The target is an NTF2-related export protein from Mycosphaerellaceae.

Target sequence: MEDVHDIGRAFVVRVYQLWDDEARRSDLKPLYKIDSTLSFGSTIMGYTGAGADILENVLNICPPATRHEIVSIDSQGSRDDMIVLAVGKVFIDKSKDPLYFSEVFHLKTEIPGDSASRYILKDIIRMTKAA

Starting minibinder sequence: SEIYFYYEGTVIKITPEKEKLFRQAMKLEFILLILDDDDDDDDDDDDDDEEDEEIVEKLRAELRSLVEELMQ

Predicted starting complex, target first:
């Protein structure tokens, strides 16, 4: 049985593996359910809405060649209801300088104890040019 | 579904008639986020940099115009 830190790390690593593989990016969408929300933005502007819809907008805008470099992952809660903060860098397309990101996930399981039912209830992504 | 857009502390709901403008603005904002200020490299000694700076400033002006229209 994995502890909360191992669960959170595995989830975040998987999410960014999906992001960074153009052929699998669409596999991110099922991680958001009908009551999920995603907030995406910078320090001065952004937008919030239904998780899958906002994700689709972001995927339509973001160039397909990305590489996330995770600096830290912090998890709190339980296996069925947890908050995960991921902080790091993302290199987009041919840019040699990264964007800096922080992302908060509120993760829940639809079926208690079933790791395969884990999904993103709330997601907050913020990006900047400066750390 | 409902989309809420925030800009400098003000929040609005994106209505169906504003949706096309909203998507254009968000795409332009993201392009600017990627393009802006990768400038401390040593290979910026050719003259293409001056046109790139003008293009970025033109895109910023376009983004400001789109956001102003959204916030009306």
């Amino acid at each position: 049985m994995e502890d909360v830190h191992d669960i959170g790390r595995a989830f975040v690593v998987r999410v960014y593996q999906l992001w960074d593989d153009e052929a699998r990016r669409s596999d991110l969408k099922p991680l958001y359910k009908i009551d999920s929300t995603l907030s995406f933005g910078s320090t001065i502007m952004g937008y919030t809405g239904a998780g899958a819809d906002i994700l689709e907008n972001v995927l339509n805008i973001c160039p397909p060649a990305t590489r996330h470099e995770i600096v830290s992952i912090d998890s709190q809660g339980s296996r069925d209801d947890m908050i995960v903060l991921a902080v790091g860098k993302v290199f987009i397309d041919k840019s040699k300088d990264p964007l800096y990101f922080s992302e908060v996930f509120h993760l829940k399981t639809e079926i208690p104890g079933d790791s395969a039912s884990r999904y993103i209830l709330k997601d907050i992504i913020r990006m900047t040019k400066a750390a | 579904s409902e989309i809420y857009f925030y800009y400098e502390g003000t929040v609005i709901k994106i209505t169906p008639e504003k949706e096309k403008l909203f998507r254009q603005a968000m795409k332009l904002e993201f392009i600017l986020l990627i393009l802006d200020d990768d400038d401390d490299d040593d290979d910026d000694d050719d003259d293409d940099d001056e046109e790139d700076e003008e293009i970025v400033e033109k895109l910023r002006a376009e983004l400001r115009s789109l956001v102003e229209e959204l916030m009306q």

All structures and binding effects here are computational predictions, and none was measured experimentally.

Trial 1. How is the binder expected to fare with Y4→F + F5→Y + E8→G, relative to the starting parent sequence?

Result: Binding is likely impaired, so the parent sequence stays. In the binder's first strand, position 4 keeps its backbone hydrogen bond to target T48, and position 5 still rests on target M45. Loop position 8, however, loses its backbone bond to target I44, perhaps because glycine makes the loop too flexible.

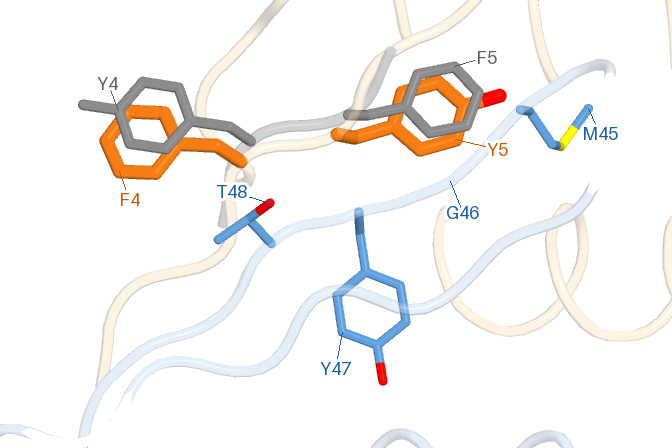
Binder Y4→F + F5→Y beside target M45 to T48, with old side chains gray, new ones orange and target residues blue. Dashes in these pictures mark polar contacts in a single prediction; the discussion ignores those that don't recur across predictions.

Trial 2. Does Y4→T + F5→L + R23→Y + E29→A impair predicted binding?

Result: No; predicted binding is about the same, and the parent sequence stays. Both strand positions keep their contacts. In the binder's first helix, Y23 preserves the hydrogen bond to target N57 and adds packing against N57, N60 and I61, while binder A29 gives up a hydrogen bond to target S42. Gains and losses may cancel.

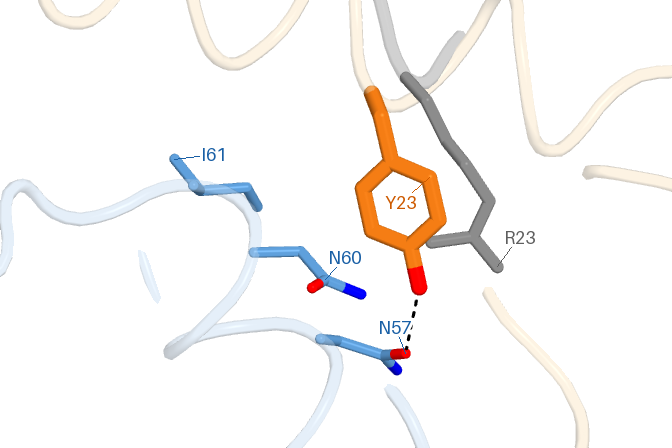
Binder R23→Y beside target N57, N60 and I61.

Trial 3. With Y4→T + F5→L + A61→V, is the binder predicted to become less sticky?

Result: Yes, less sticky in the model, so these substitutions are dropped. Binder L5 reaches target Y47 as well as M45, but binder Y6 loses contact with target S42, I44 and M45. Position 61, in the binder's second helix, has no lasting target contact before or after, so the contacts leave its role unexplained.

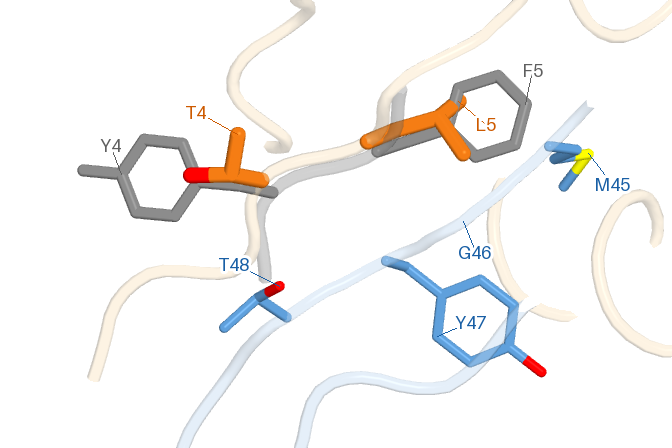
Binder Y4→T + F5→L beside target M45 to T48.

Trial 4. What's the predicted binding outcome of F5→W + K27→L + F30→Y + D43→F?

Result: A large predicted reduction, and the parent sequence stays. Binder F30 occupies a nonpolar patch formed by target F40, I61, C62, P63 and I92. Tyrosine trades target F40 for M127, and its hydroxyl may suit these surroundings poorly. Binder L27 also loses lysine's contact with target I61. Binder W5 still meets target M45, and loop position 43 remains unengaged.

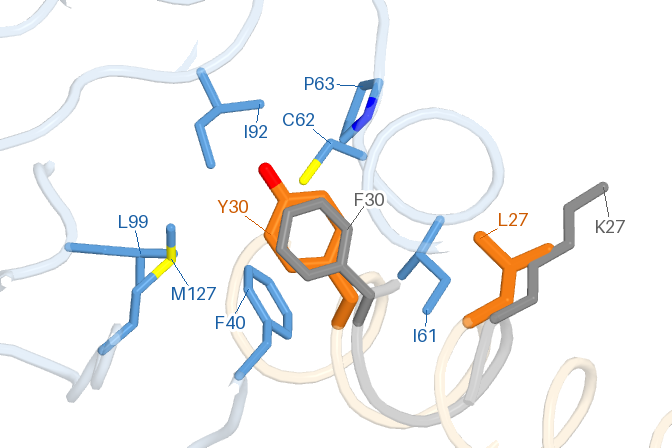
Binder F30→Y + K27→L near target F40, I61, P63 and M127.

Trial 5. Would you expect E2→K + E8→D + F30→W + D38→S to loosen the binder's hold?

Result: Yes, the predicted hold loosens, so nothing carries forward. Binder positions 2 and 8 behave as before, and S38 removes a likely repulsion from target D97. Binder W30 reaches target L99 and M127 but leaves C62, while binder I34 loses target P63. The larger ring may fit less neatly.

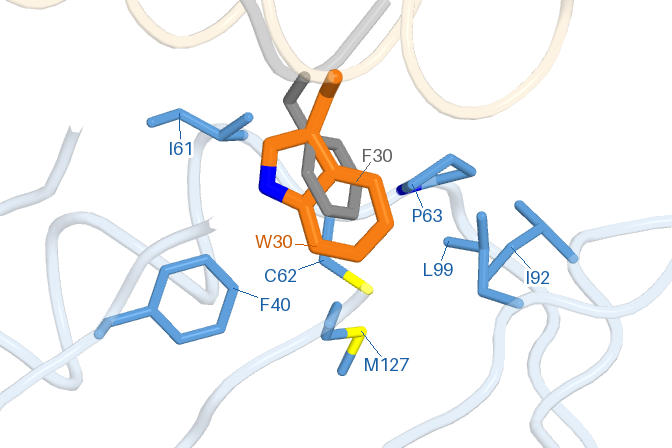
Binder F30→W among target F40, C62, P63, L99 and M127.

Trial 6. Could E2→N + Y4→T + K27→R + D36→S give the binder a tighter predicted hold?

Result: Yes, a tighter hold is predicted, and this becomes the parent sequence. Where E2 only grazed the target, binder N2 forms a backbone hydrogen bond with target A50, extending the strand pairing that T4 maintains with target T48.

Binder R27 swaps lysine's packing against target I61 for hydrogen bonds to the backbone and side chain of target N60, a natural job for arginine's several donors. Loop position 36 still only brushes target K129. The new bonds plausibly help, though no single substitution can take the credit.

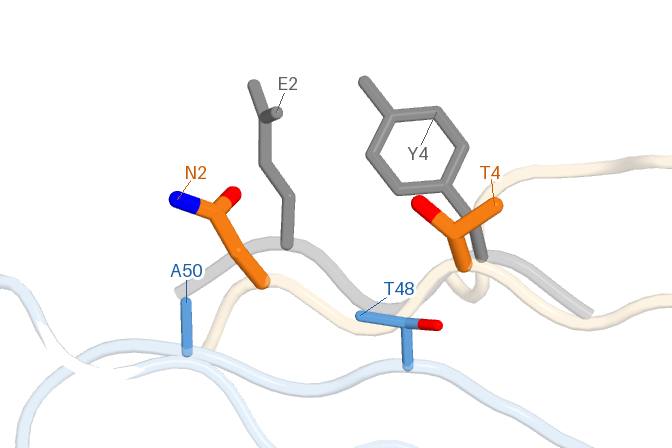
Binder E2→N + Y4→T beside target T48 and A50.

Trial 7. What binding outcome is expected from N2→Y + Y6→Q + R27→H, relative to the parent sequence?

Result: Likely severely impaired, so the parent sequence stays. Binder Q6 keeps the backbone bond to target G46 but loses tyrosine's packing and its hydrogen bonds to target S42 and R126. Binder Y2 loses the bond to target A50, and H27 leans on target I61 instead of bonding to N60. Strand and helix thus both give up contacts.

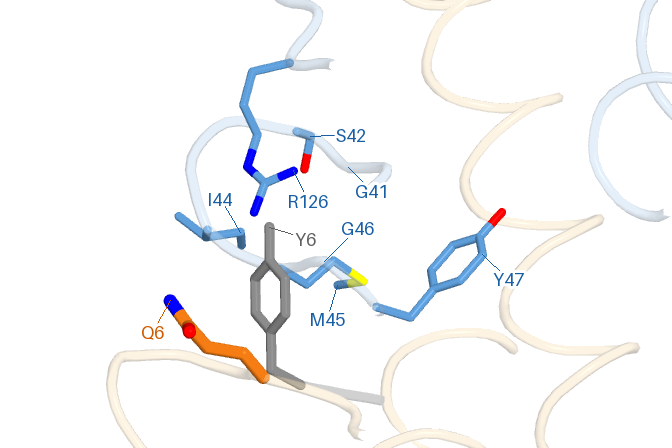
Binder Y6→Q near target S42, I44, M45, G46 and R126.

Trial 8. Does Y6→L + R23→K + E29→D + I34→V impair predicted binding?

Result: Yes, predicted binding is badly impaired, and the variant is discarded. The binder cannot be placed reliably, so its new contacts are unknown. In the parent sequence, Y6 and E29 hydrogen-bond to target S42, R23 bonds to target N57, and I34 touches target I92. Trimming all four side chains may remove too much at once.

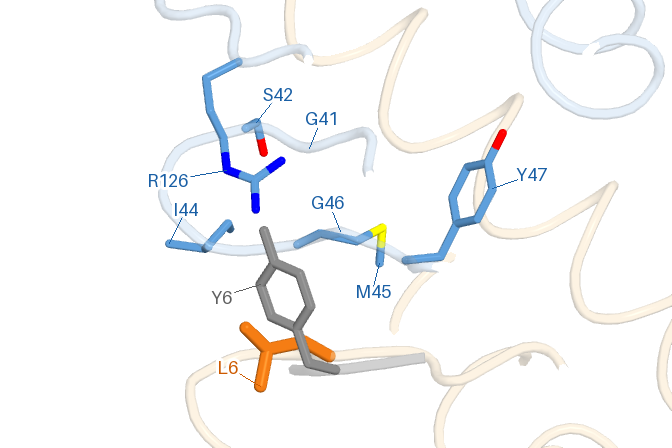
Binder Y6→L near target S42, I44, M45, G46 and R126.

Trial 9. With N2→L + R23→Q + E29→S + F30→K, does the modelled binder become less sticky?

Result: Yes, it is predicted to be far less sticky, and the parent sequence stays. No trustworthy bound arrangement emerges. One suspect is lysine's charge, placed where binder F30 met nonpolar target residues such as F40, L99 and M127. The other substitutions also replace residues that hydrogen-bonded to target A50, N57 and S42.

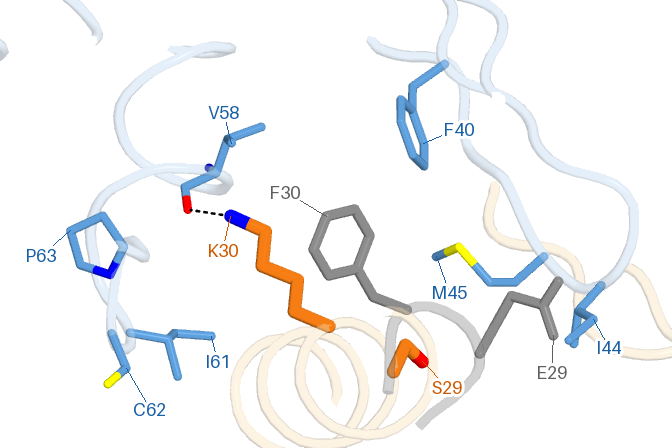
Binder F30→K + E29→S near target F40, M45, I61 and P63.

Trial 10. What's the computed binding outcome of R23→K + E29→A + I34→V + D38→E?

Result: A large computed reduction, so none is kept. Binder K23 loses arginine's hydrogen bond to target N57, and binder E8 loses its backbone bond to target I44. Binder V34 exchanges packing against target I92 for a backbone bond to K129, which binder E38 now only skims. A29 loses the bond to target S42, but that was tolerated in trial 2 and seems an unlikely sole cause.

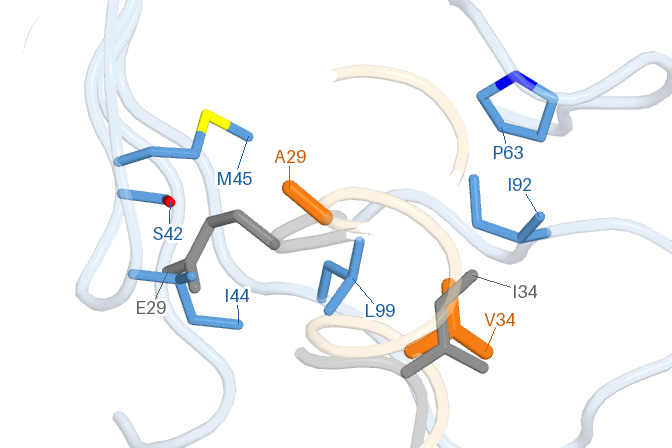
Binder I34→V + E29→A near target S42, M45 and I92.

Trial 11. Would you expect F5→Y + E29→R + F30→I + L63→V to loosen the binder's hold?

Result: Yes, the predicted hold loosens greatly, and the parent sequence stays. The complex is too uncertain to read contacts from. Binder F5, E29 and L63 all touched target M45, where a long arginine may cause crowding. Isoleucine may also fail to cover the patch that binder F30's flat ring spanned.

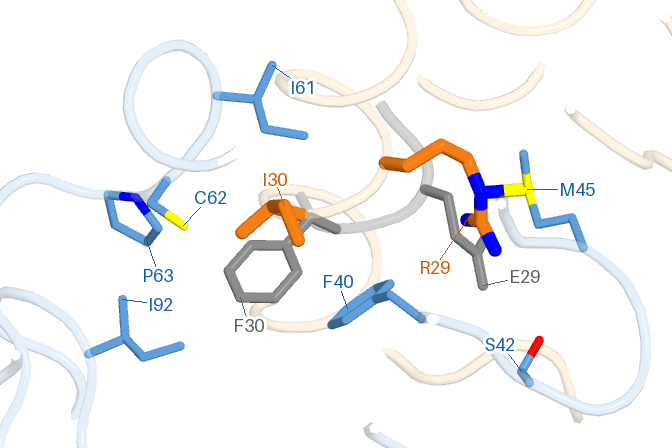
Binder F30→I + E29→R near target F40, S42, M45 and P63.

Trial 12. Could M26→A + E29→G + D37→N give the binder a tighter predicted hold?

Result: Yes, the predicted hold is tighter, and all three enter the parent sequence. Binder A26 keeps methionine's contacts with target M45, Y47 and I61 while giving up F40 and G46. Binder G29 loses the bond to target S42, and loop position 37 remains unengaged.

Meanwhile, binder F22 and R27 gain packing against target I61, and binder Y6 switches a hydrogen bond from target R126 to T48. Smaller side chains may let the helix settle more snugly, although their separate effects are unknown.

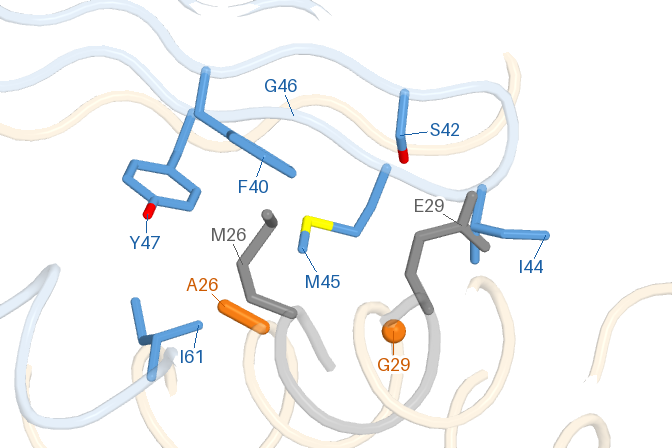
Binder M26→A + E29→G near target S42, M45, Y47 and I61.

Trial 13. How is D38→E + D43→E + D44→Y expected to bind, relative to the parent sequence?

Result: Likely comparably, so the parent sequence stays. Binder D38 sat near another negative charge, target D97, whereas E38 hydrogen-bonds to target S95. Binder positions 43 and 44 make no lasting contact either way, and I34 loses a backbone bond to target K129. This acidic loop seems to offer little leverage.

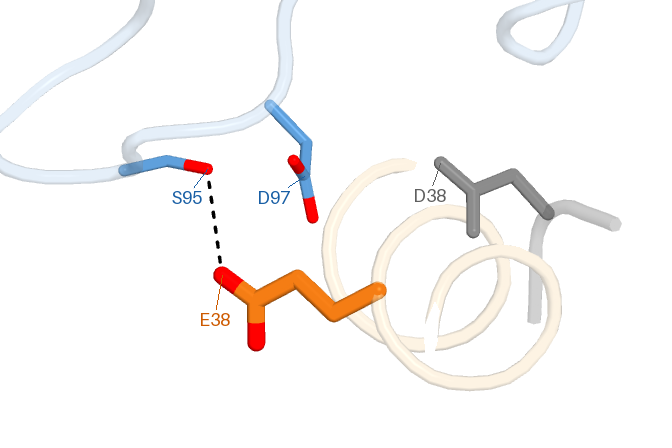
Binder D38→E near target S95 and D97, with the old binder overlaid on the new pose.

Trial 14. Does F5→A + Y6→H + A26→V impair predicted binding?

Result: Yes, predicted binding is severely impaired, and the substitutions are dropped. Binder A5 no longer reaches target M45, and H6 keeps its backbone pairing but loses target T48. Binder V26 loses all of alanine's contacts, and R27 loses a bond to target N60. Methionine was accommodated at position 26, so valine's branching is a likelier problem than its size.

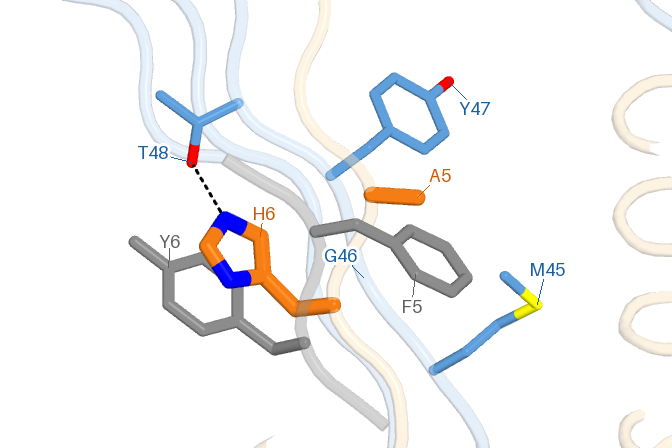
Binder Y6→H + F5→A beside target M45 to T48.

Trial 15. With I3→T + F30→L + L32→Q, is the binder predicted to become less sticky?

Result: Yes, less sticky by prediction, so the parent sequence stays. Binder position 3 remains at the fringe, and Q32 touches target I44 as leucine did. Binder L30, though, retains only target P63, losing F40, C62, L99 and M127. Being nonpolar is apparently not enough without the ring's reach.

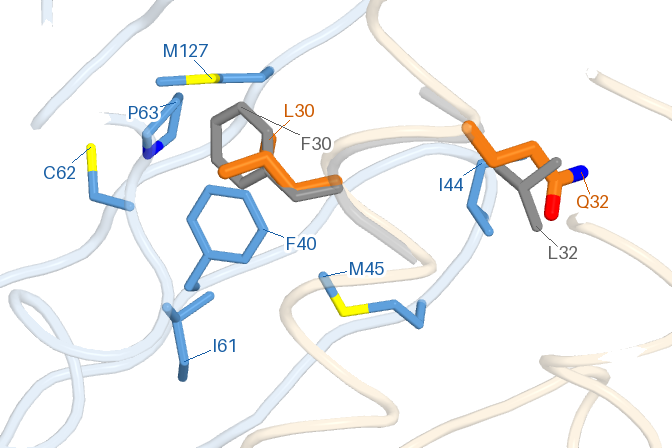
Binder F30→L + L32→Q near target F40, I44, P63 and M127.

Trial 16. What's the predicted binding outcome of N2→G + F22→E + L63→A?

Result: A large predicted reduction, and the parent sequence stays. The model finds no dependable placement. Binder F22 lay against target Y47, N57 and I61, where burying glutamate's charge is probably costly. Glycine may also fray the pairing with target A50, while binder L63 had only glancing contact with target I44.

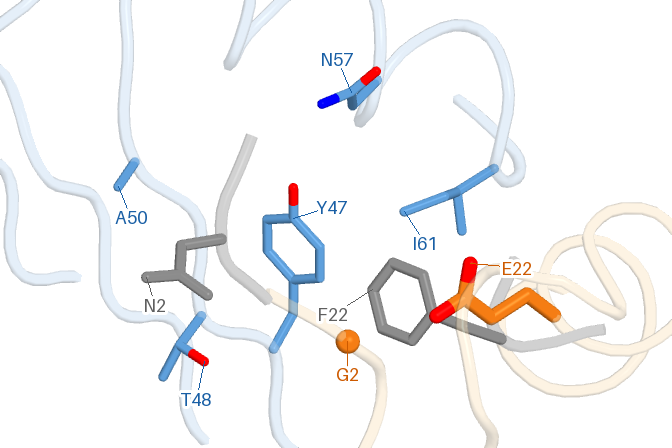
Binder F22→E + N2→G near target Y47, A50, N57 and I61.

The best design is the one from trial 12, predicted to bind far better than the start, with a confidently modelled interface. It carries E2→N + Y4→T + M26→A + K27→R + E29→G + D36→S + D37→N.

Final sequence: SNITFYYEGTVIKITPEKEKLFRQAARLGFILLILSNDDDDDDDDDDDDEEDEEIVEKLRAELRSLVEELMQ

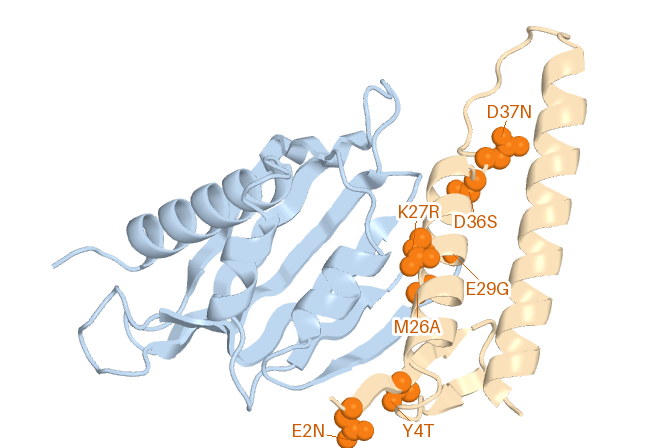
The final complex, with the target pale blue, the binder pale orange and side chains that differ from the start as orange spheres.

So what does this target want? The predictions favor a binder strand whose positions 2, 4 and 6 pair, backbone to backbone, with target A50, T48 and G46. Asparagine and threonine serve at 2 and 4, while binder F5 covers target M45 and Y6 supplies both ring packing and a hydroxyl. Every variant replacing Y6 fares far worse, though always alongside other substitutions.

On the binder helix, the predictions favor phenylalanine at 22, against target Y47 and I61, and at 30, in the patch around target F40, P63 and M127. They also favor arginines at 23 and 27 to hydrogen-bond with target N57 and N60, and small residues together at 26 and 29.

They argue against charge at binder positions 22 and 30, a larger or smaller replacement for F30, valine at 26, and glycine at either end of the paired strand. These warnings all come from combined substitutions, so they are best treated as leads to test.